# Side-chain changes in a minibinder against YeeF

The starting minibinder covers a surface of the putative ribonuclease YeeF from Eubacteriales where exposed strand edges flank a short helix and a loop bearing aromatic side chains. All structures and binding effects described here are computed, and none is measured.

Target sequence: MIEGLSMALKETVQDESSFTDFTPSFDKELQSDVMSFEDADRPFNYANDTNDVYEENVSRYDTDDNGKTYKENGELLANDTYEINEYRYVTDDKARIISVEGDLHLSNTERKTINEDNVGGEDKRETDDRGHLIADRFNGSNKIENLVPMDANLNRGDFKKNENLLADALSDGREVTLKVEPTYEGDSKRPTSFTVTDSIDGAQKVVVFANERKGV

Starting binder, 68 residues: MRILRIYPKEVRPDSFTLVAETEEGEIEKHVVLGPDGSVTVTDTDEAIIIDARQGNQILRKTLRKPRR

The two are predicted to dock like this:
């Protein structure tokens, strides 16, 4: 959403050579530039003939539904809780999602394309999808805050079939809750299984899905 | 050209100016955010910290001051 940070005018940054006719004064009307803040990832490079040089750093943060920072430079925080689209998430000490839960609702917008290429890093298998913990049809985020490596057969099979049952219940006007708890081994960012707890009008069900291809 | 100091001025909810004092005068850079954007500028002994917020995103630019 880079466009969301910029509605400013395009601007020209001028270096010190543009000051050859400039006479120093307290009245600074000879030169002013307007710059947009979306250009902020370009360094302010102020040359200095001494060793006194300003160092510039740029960081990007995302905030959750409550205005709390939950992502720094595209990465989730460790030992965190955050709320996105009314779903509540928990991360562990390795910044891996270990829980998400909330009351389901159907999205009334068109399906959105996933823009995240770096789900699971090196732990993602070639046979994995970037799987939603909360499905897009339930207004689940399409970003790393809601995506994990999930075996494509699971994601398109039994996991999706369970989502279809929940969506049918919502379409019938029933109250549906969902909790998804990924389990990991060691330092891997790829879940080994998912414990899925859902309820329809208070009737609870628990299913455990192994994150493996069937028949292997 | 030597830069002696950088400082913020004219800080408003949607804009700010950075001033670079040089041996030959001042250079100004004016930043204007779009609608619904906001900015906070904090000038400390160690750094000038600029937080630009729009929607659920925060862009933080830190200009770390030279050690004396």
């Amino acid at each position: 959403m880079i466009e969301g940070l910029s509605m400013a005018l395009k601007e020209t940054v001028q270096d010190e050579s543009s000051f050859t006719d400039f006479t120093p004064s307290f009245d600074k009307e000879l030169q002013s530039d307007v710059m947009s803040f979306e250009d902020a990832d370009r360094p302010f490079n102020y040359a200095n003939d001494t060793n006194d040089v300003y160092e510039e750093n740029v960081s990007r943060y995302d905030t959750d539904d409550n205005g709390k920072t939950y992502k720094e430079n595209g990465e989730l925080l460790a030992n965190d809780t955050y709320e996105i689209n009314e779903y509540r998430y928990v991360t562990d000490d390795k910044a891996r999602i270990i829980s998400v839960e909330g009351d389901l609702h159907l999205s009334n917008t068109e399906r959105k394309t996933i823009n995240e290429d770096n789900v699971g890093g090196e732990d993602k298998r070639e046979t994995d999808d970037r799987g939603h913990l909360i499905a897009d049809r339930f207004n689940g985020s399409n970003k790393i805050e809601n995506l994990v490596p999930m075996d494509a057969n699971l994601n398109r099979g039994d996991f999706k079939k369970n989502e279809n049952l929940l969506a049918d219940a919502l379409s019938d006007g029933r109250e549906v809750t969902l909790k998804v708890e990924p389990t990991y081994e060691g330092d891997s960012k790829r879940p080994t299984s998912f414990t899925v707890t859902d309820s329809i009008d208070g009737a609870q069900k628990v299913v455990v899905f192994a994150n493996e291809r069937k028949g292997v | 050209m030597r830069i002696l100091r950088i400082y913020p001025k004219e800080v408003r909810p949607d804009s700010f100016t950075l001033v670079a004092e040089t041996e030959e005068g001042e250079i100004e850079k004016h930043v204007v955010l779009g609608p619904d954007g906001s900015v906070t500028v904090t000038d400390t002994d160690e750094a000038i910290i600029i937080d630009a917020r729009q929607g659920n995103q925060i862009l933080r630019k830190t200009l770390r001051k030279p050690r004396r």

Binder strand 3 pairs with the backbone of target Asp33 and Met35, while strand 6 and the preceding loop run along target Glu55 to Thr63. Binder side chains cover target Phe37, Ala40, Phe44, Tyr46 and Tyr54. Each step modifies the incumbent, the best design so far, and is compared with it.

## Step 1: N56I

With N56I installed, the design is predicted to be a far inferior binder, and the incumbent stays. Binder Asn56, in the loop before strand 6, hydrogen-bonds through its backbone to target Thr63. The variant cannot be placed reliably, so its contacts are unknown. Asparagine tolerates turn geometries that β-branched isoleucine resists, which may account for the loss.

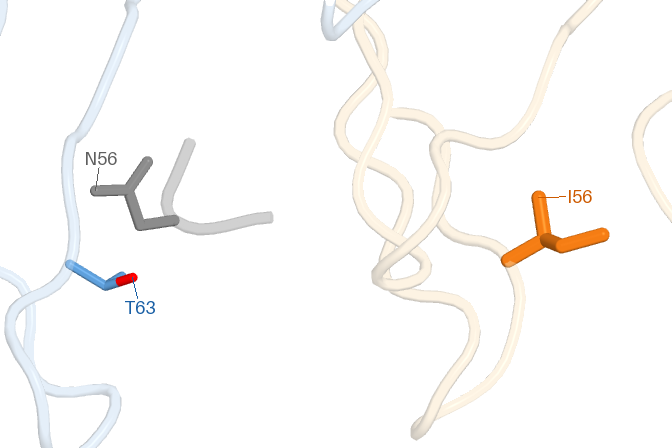
N56I laid onto the earlier pose near target Thr63, with the old side chain gray, the new one orange and target residues blue. The close-ups each come from a single predicted structure, whose polar contacts are dashed; the discussion ignores those that don't recur across predictions.

## Step 2: L59F

Set against the incumbent, the L59F variant is predicted to bind more weakly and is dropped. In strand 6, binder Leu59 nestles among target Phe37, Ala40, Val58 and Arg60. Phenylalanine trades Arg60 for Asp41, while binder Ile6 and Ala20 move from target Tyr46 to Phe44. The rigid ring may fit this site less comfortably than leucine.

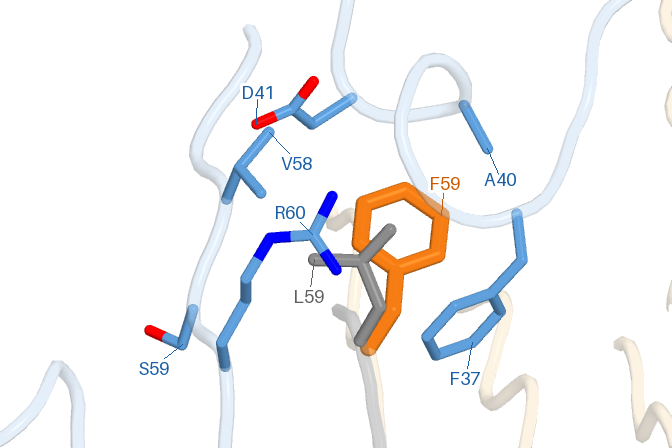
L59F among target Phe37, Ala40, Asp41, Val58 and Arg60.

## Step 3: K9L/E28D/G34L/K61F

The K9L/E28D/G34L/K61F variant is expected to bind about as well as the incumbent, which stays. Binder Leu9 removes a positive charge near target Lys28, and binder Leu34 reaches target Phe37. Binder Asp28 gives up the salt bridge to Lys28 for contacts with target Gln31, Phe44 and Tyr46. Binder Phe61 loses the bridge to target Glu56 and lies against Pro43 and Val58. Gains and losses may cancel in the shifted pose.

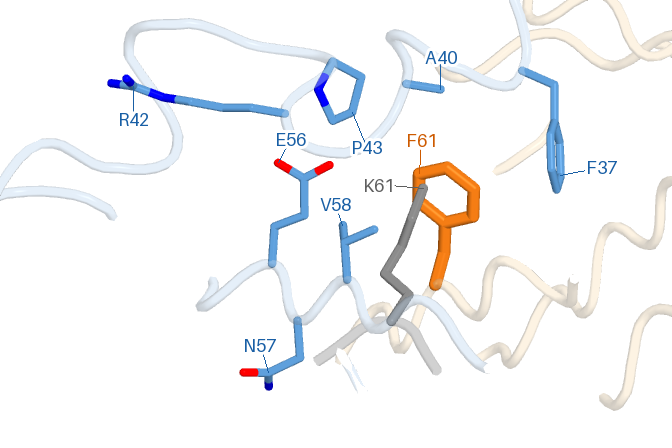
K61F beside target Ala40, Pro43, Glu56 and Val58.

## Step 4: E26R/E28L/K29R

Applied to the incumbent, E26R/E28L/K29R favors predicted binding and is carried forward. The pose shifts, and strand 3 pairs along more of the target. Binder Arg26, where glutamate only grazed the surface, bonds backbone to backbone with target Lys28 and Leu30 and forms a salt bridge with Glu11. Binder Leu28 gives up a salt bridge but pairs with target Gln31 and Asp33 and rests on Glu29 and Ser32.

Binder Arg29 keeps lysine's contact with target Phe44, adds Met35 and hydrogen-bonds to the backbone of Arg42 and Pro43. Longer pairing and less negative charge beside an acidic surface plausibly help, though no substitution can be credited alone.

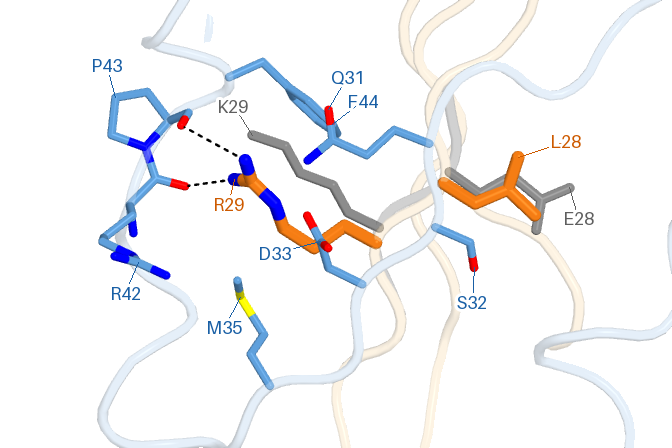
K29R and E28L near target Gln31, Asp33, Met35 and Phe44, with the old binder laid onto the new pose.

## Step 5: R26T/L28E/V32T/Q54K

With R26T/L28E/V32T/Q54K installed, the design is modelled as an equivalent binder and is not adopted. Binder Thr26 loses arginine's salt bridge and strand pairing, while binder Glu28 and Thr32 lose backbone bonds to target Asp33 and Phe37, respectively. Binder Lys54 touches Phe37 as glutamine does. The pose shifts, and the contacts do not explain why these losses cost so little.

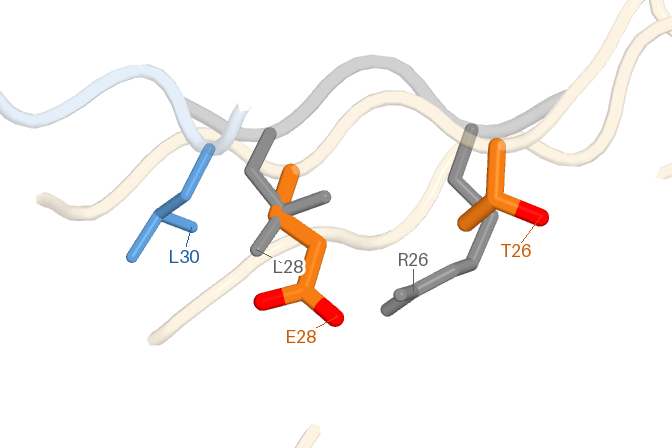
R26T and L28E with target Leu30, the old binder overlaid on the new pose.

## Step 6: I6F/E24V/Q57W

Compared with the incumbent, I6F/E24V/Q57W has weaker predicted binding and is discarded. In strand 1, binder Phe6 keeps target Tyr54 but exchanges Phe44 for Glu56. Binder position 24 stays at the fringe. Binder Trp57 spreads over target Phe37, Glu38, Arg60 and Asp62, losing glutamine's hydrogen bond to Asp62. Either aromatic substitution could be responsible.

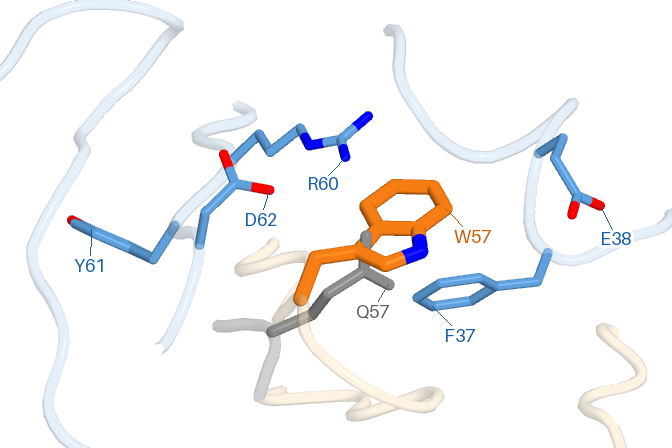
Q57W beside target Phe37, Glu38, Arg60 and Asp62.

## Step 7: I3K/L28H/Q57L

The I3K/L28H/Q57L variant is expected to bind worse, so the incumbent stands. Binder Lys3 leaves target Phe44, which isoleucine covers, while binder His28 reproduces leucine's contacts in a shifted pose. Binder Leu57 touches target Phe37 and Arg60, but its side chain cannot hydrogen-bond to Asp62. The losses at positions 3 and 57 seem the likelier causes.

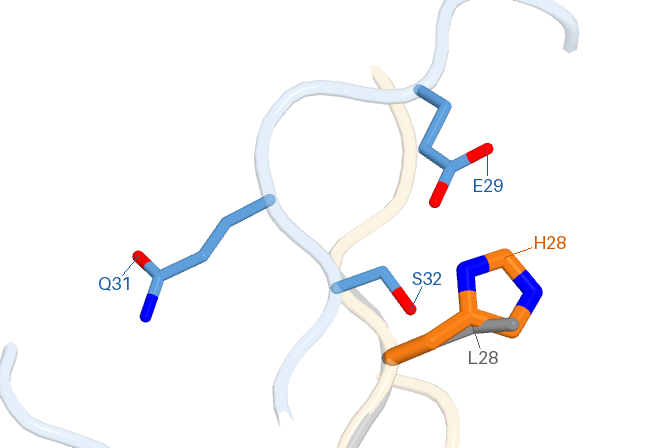
L28H near target Glu29, Gln31 and Ser32, with the old binder laid onto the new pose.

## Step 8: Q57W

On its own, Q57W disfavors computed binding and is not kept. Binder Gln57, at the start of strand 6, lies on target Phe37 and hydrogen-bonds to Asp62. Tryptophan again covers more surface and loses that bond. This isolates a harmful part of step 6 and suggests that the charged patch rewards a well-placed amide over bulk.

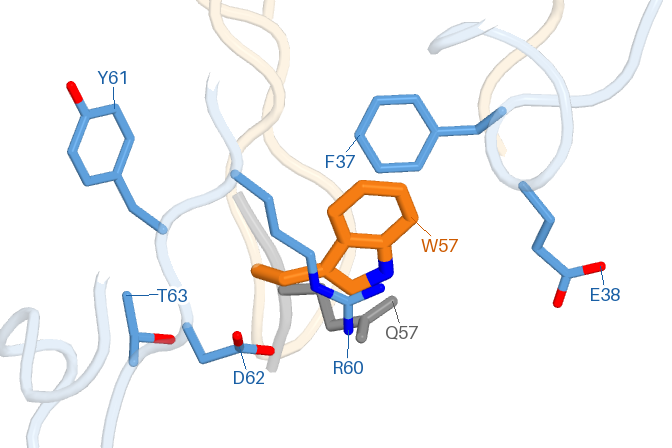
Q57W with target Phe37, Glu38 and Arg60 through Thr63.

## Step 9: L4F/R29K/N56L

Installing L4F/R29K/N56L gives a far inferior predicted binder, which is dropped. The pose shifts, and binder Lys29 meets target Phe19, away from arginine's site at Met35 and Phe44. Binder position 4 remains marginal, and Leu56 retains the backbone bonds to target Thr63. Either the displaced position 29 or a less suitable turn residue at 56 could contribute.

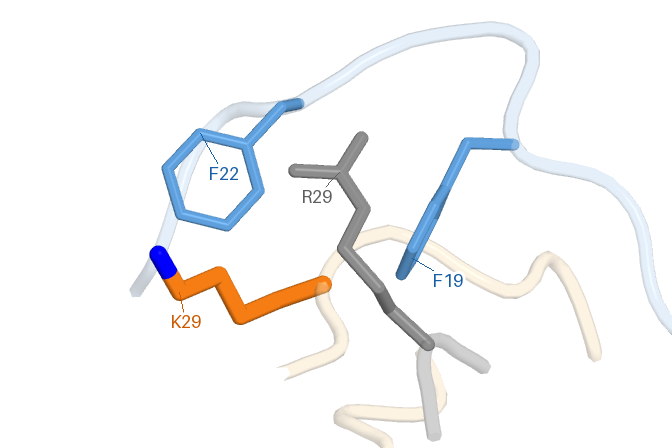
R29K near target Phe19 and Phe22, with the old binder laid onto the new pose.

## Step 10: K61F

Against the incumbent, the K61F variant is predicted to bind tighter and takes its place. In strand 6, binder Lys61 forms a salt bridge with target Glu56, bonds to the Ala40 backbone and touches Val58. Phenylalanine gives up the polar links and sits against Ala40 and Val58. Burying a ring on these nonpolar residues probably costs less than burying a charge. The tie in step 3 includes this substitution too, but with other changes and a different strand 3.

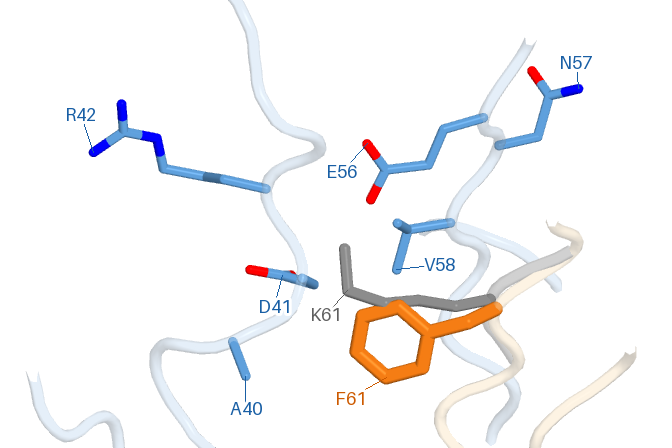
K61F among target Ala40, Asp41, Glu56 and Val58.

## Step 11: R5I/E23N/N56R

The R5I/E23N/N56R variant is modelled as binding worse and is set aside. Binder Arg56 keeps the bonds to target Thr63 and adds a salt bridge to Asp65. Binder position 5 remains peripheral, but as the pose shifts, positions 23 and 25 lose their backbone bonds to target Ser25, and binder Asn23 bonds to target Asp49 instead. The new polar contacts apparently fail to offset the rearrangement.

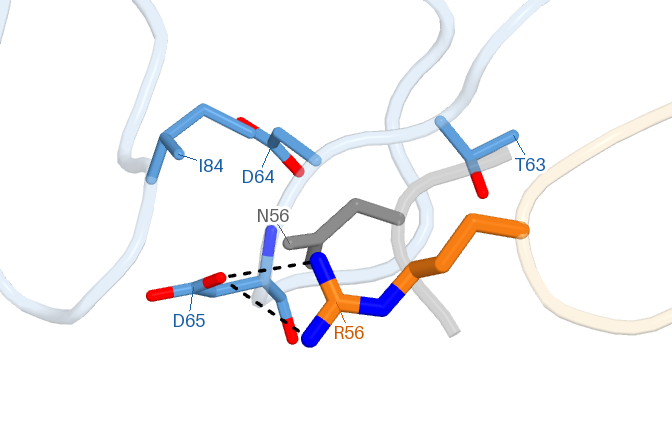
N56R near target Thr63, Asp64, Asp65 and Ile84.

## Step 12: R5E/K9L/T62N/P66V

Applied to the incumbent, R5E/K9L/T62N/P66V improves predicted binding and is carried forward. Binder Asn62 preserves strand 6's backbone pairing with target Asn57 and now also rests against it. Binder Val66 covers target Tyr54 as proline does, position 5 still only brushes it, and position 9 has no lasting contact. Binder Ile3 and Arg64 also close in on Tyr54, and binder Arg29 gains a bond to the backbone of target Ala40. These adjustments may add up, but the gain belongs to the set.

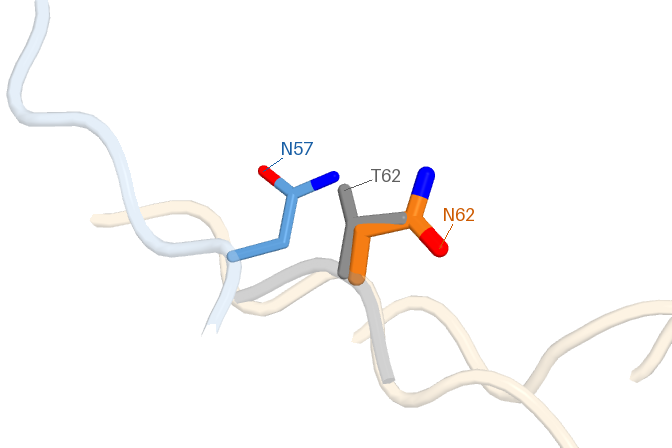
T62N beside target Asn57, with the old binder laid onto the new pose.

## Step 13: I6Y/G25L/I27L/Q57N

With I6Y/G25L/I27L/Q57N installed, the binder is predicted to be far inferior, and the incumbent stays. Binder Ile6 contacts target Phe44, Tyr54 and Glu56, whereas tyrosine only skims Phe44. Binder Asn57, shorter than glutamine, loses the hydrogen bonds to target Arg60 and Asp62. Binder Leu25 and Leu27 find new contacts in a shifted pose, including target Tyr46 and Val53, respectively. Excess bulk at 6 and insufficient reach at 57 are plausible causes, though neither is isolated.

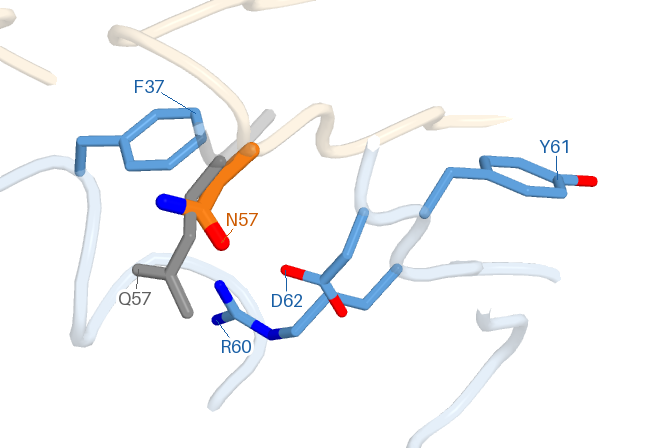
Q57N beside target Phe37, Arg60, Tyr61 and Asp62.

## Step 14: Y7L

Relative to the incumbent, Y7L gives weaker computed binding and is dropped. Neither side chain at this strand 1 position holds a steady target contact, yet the pose shifts and binder Ile27 loses target Gln31. Direct contacts at position 7 do not explain the result; tyrosine may support the binder's own sheet.

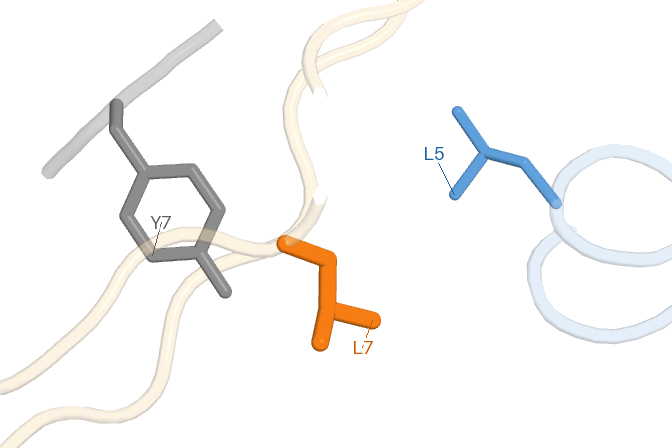
Y7L with target Leu5, the old binder overlaid on the new pose.

## Step 15: R29K

The R29K variant is expected to bind about equally, so the incumbent keeps arginine. Binder Lys29 still lies across target Met35 and Phe44 and bonds to the backbone of Ala40 and Arg42, missing only Pro43. A long chain with a positive tip seems sufficient, which suggests that R29K alone does not account for step 9, although the background differs.

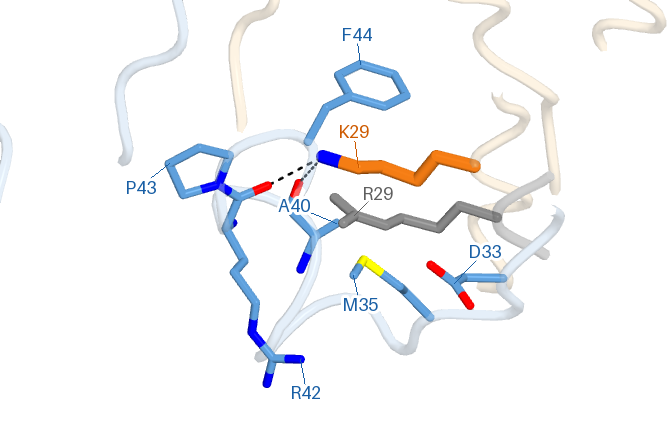
R29K among target Met35, Ala40, Arg42, Pro43 and Phe44.

## Step 16: R29A

Applied to the incumbent, R29A strongly disfavors predicted binding and is discarded. The binder adopts a different pose, with its Ala29 against target Phe22. A methyl group can neither span target Met35 and Phe44 nor donate hydrogen bonds to the nearby backbone. Since arginine and lysine do both, this position probably anchors the pose.

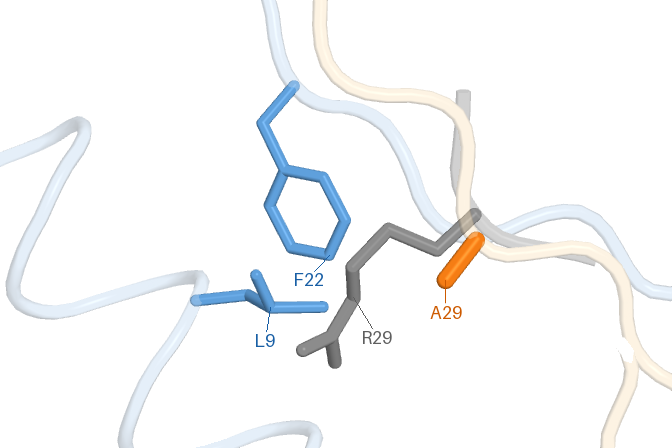
R29A near target Leu9 and Phe22, with the old binder laid onto the new pose.

## The resulting design

The overall best is the step 12 design, which combines E26R/E28L/K29R, K61F and R5E/K9L/T62N/P66V. It is predicted to bind far better than the start, with a confidently modelled interface.

Final sequence: MRILEIYPLEVRPDSFTLVAETEEGRILRHVVLGPDGSVTVTDTDEAIIIDARQGNQILRFNLRKVRR

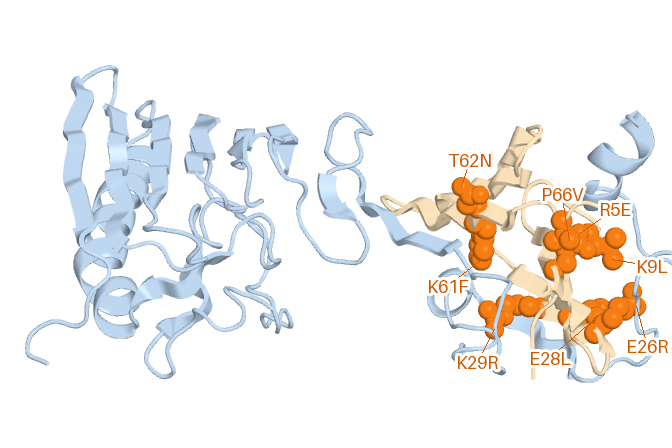
The whole final complex, with the target pale blue, the binder pale orange and side chains that differ from the start as orange spheres.

## What this target wants from a binder

The predictions favor backbone pairing on both sides of the site: binder strand 3 along target Lys28 to Met35, and strand 6 with its preceding loop along target Asn57 to Thr63. Between them, binder position 29 needs a long, positive hydrogen-bond donor, either arginine or lysine. Binder Leu59 and Phe61 suit the nonpolar surface at target Phe37, Ala40 and Val58, while binder Gln57 supplies an amide that reaches target Arg60 and Asp62. Evidence from combined substitutions also favors aliphatic residues at binder positions 3 and 6, over target Phe44 and Tyr54.

The predictions argue against alanine at binder position 29, large rings at 57 or 59, and replacing Asn56. They also favor keeping binder Tyr7, even though it has no steady contact with the target.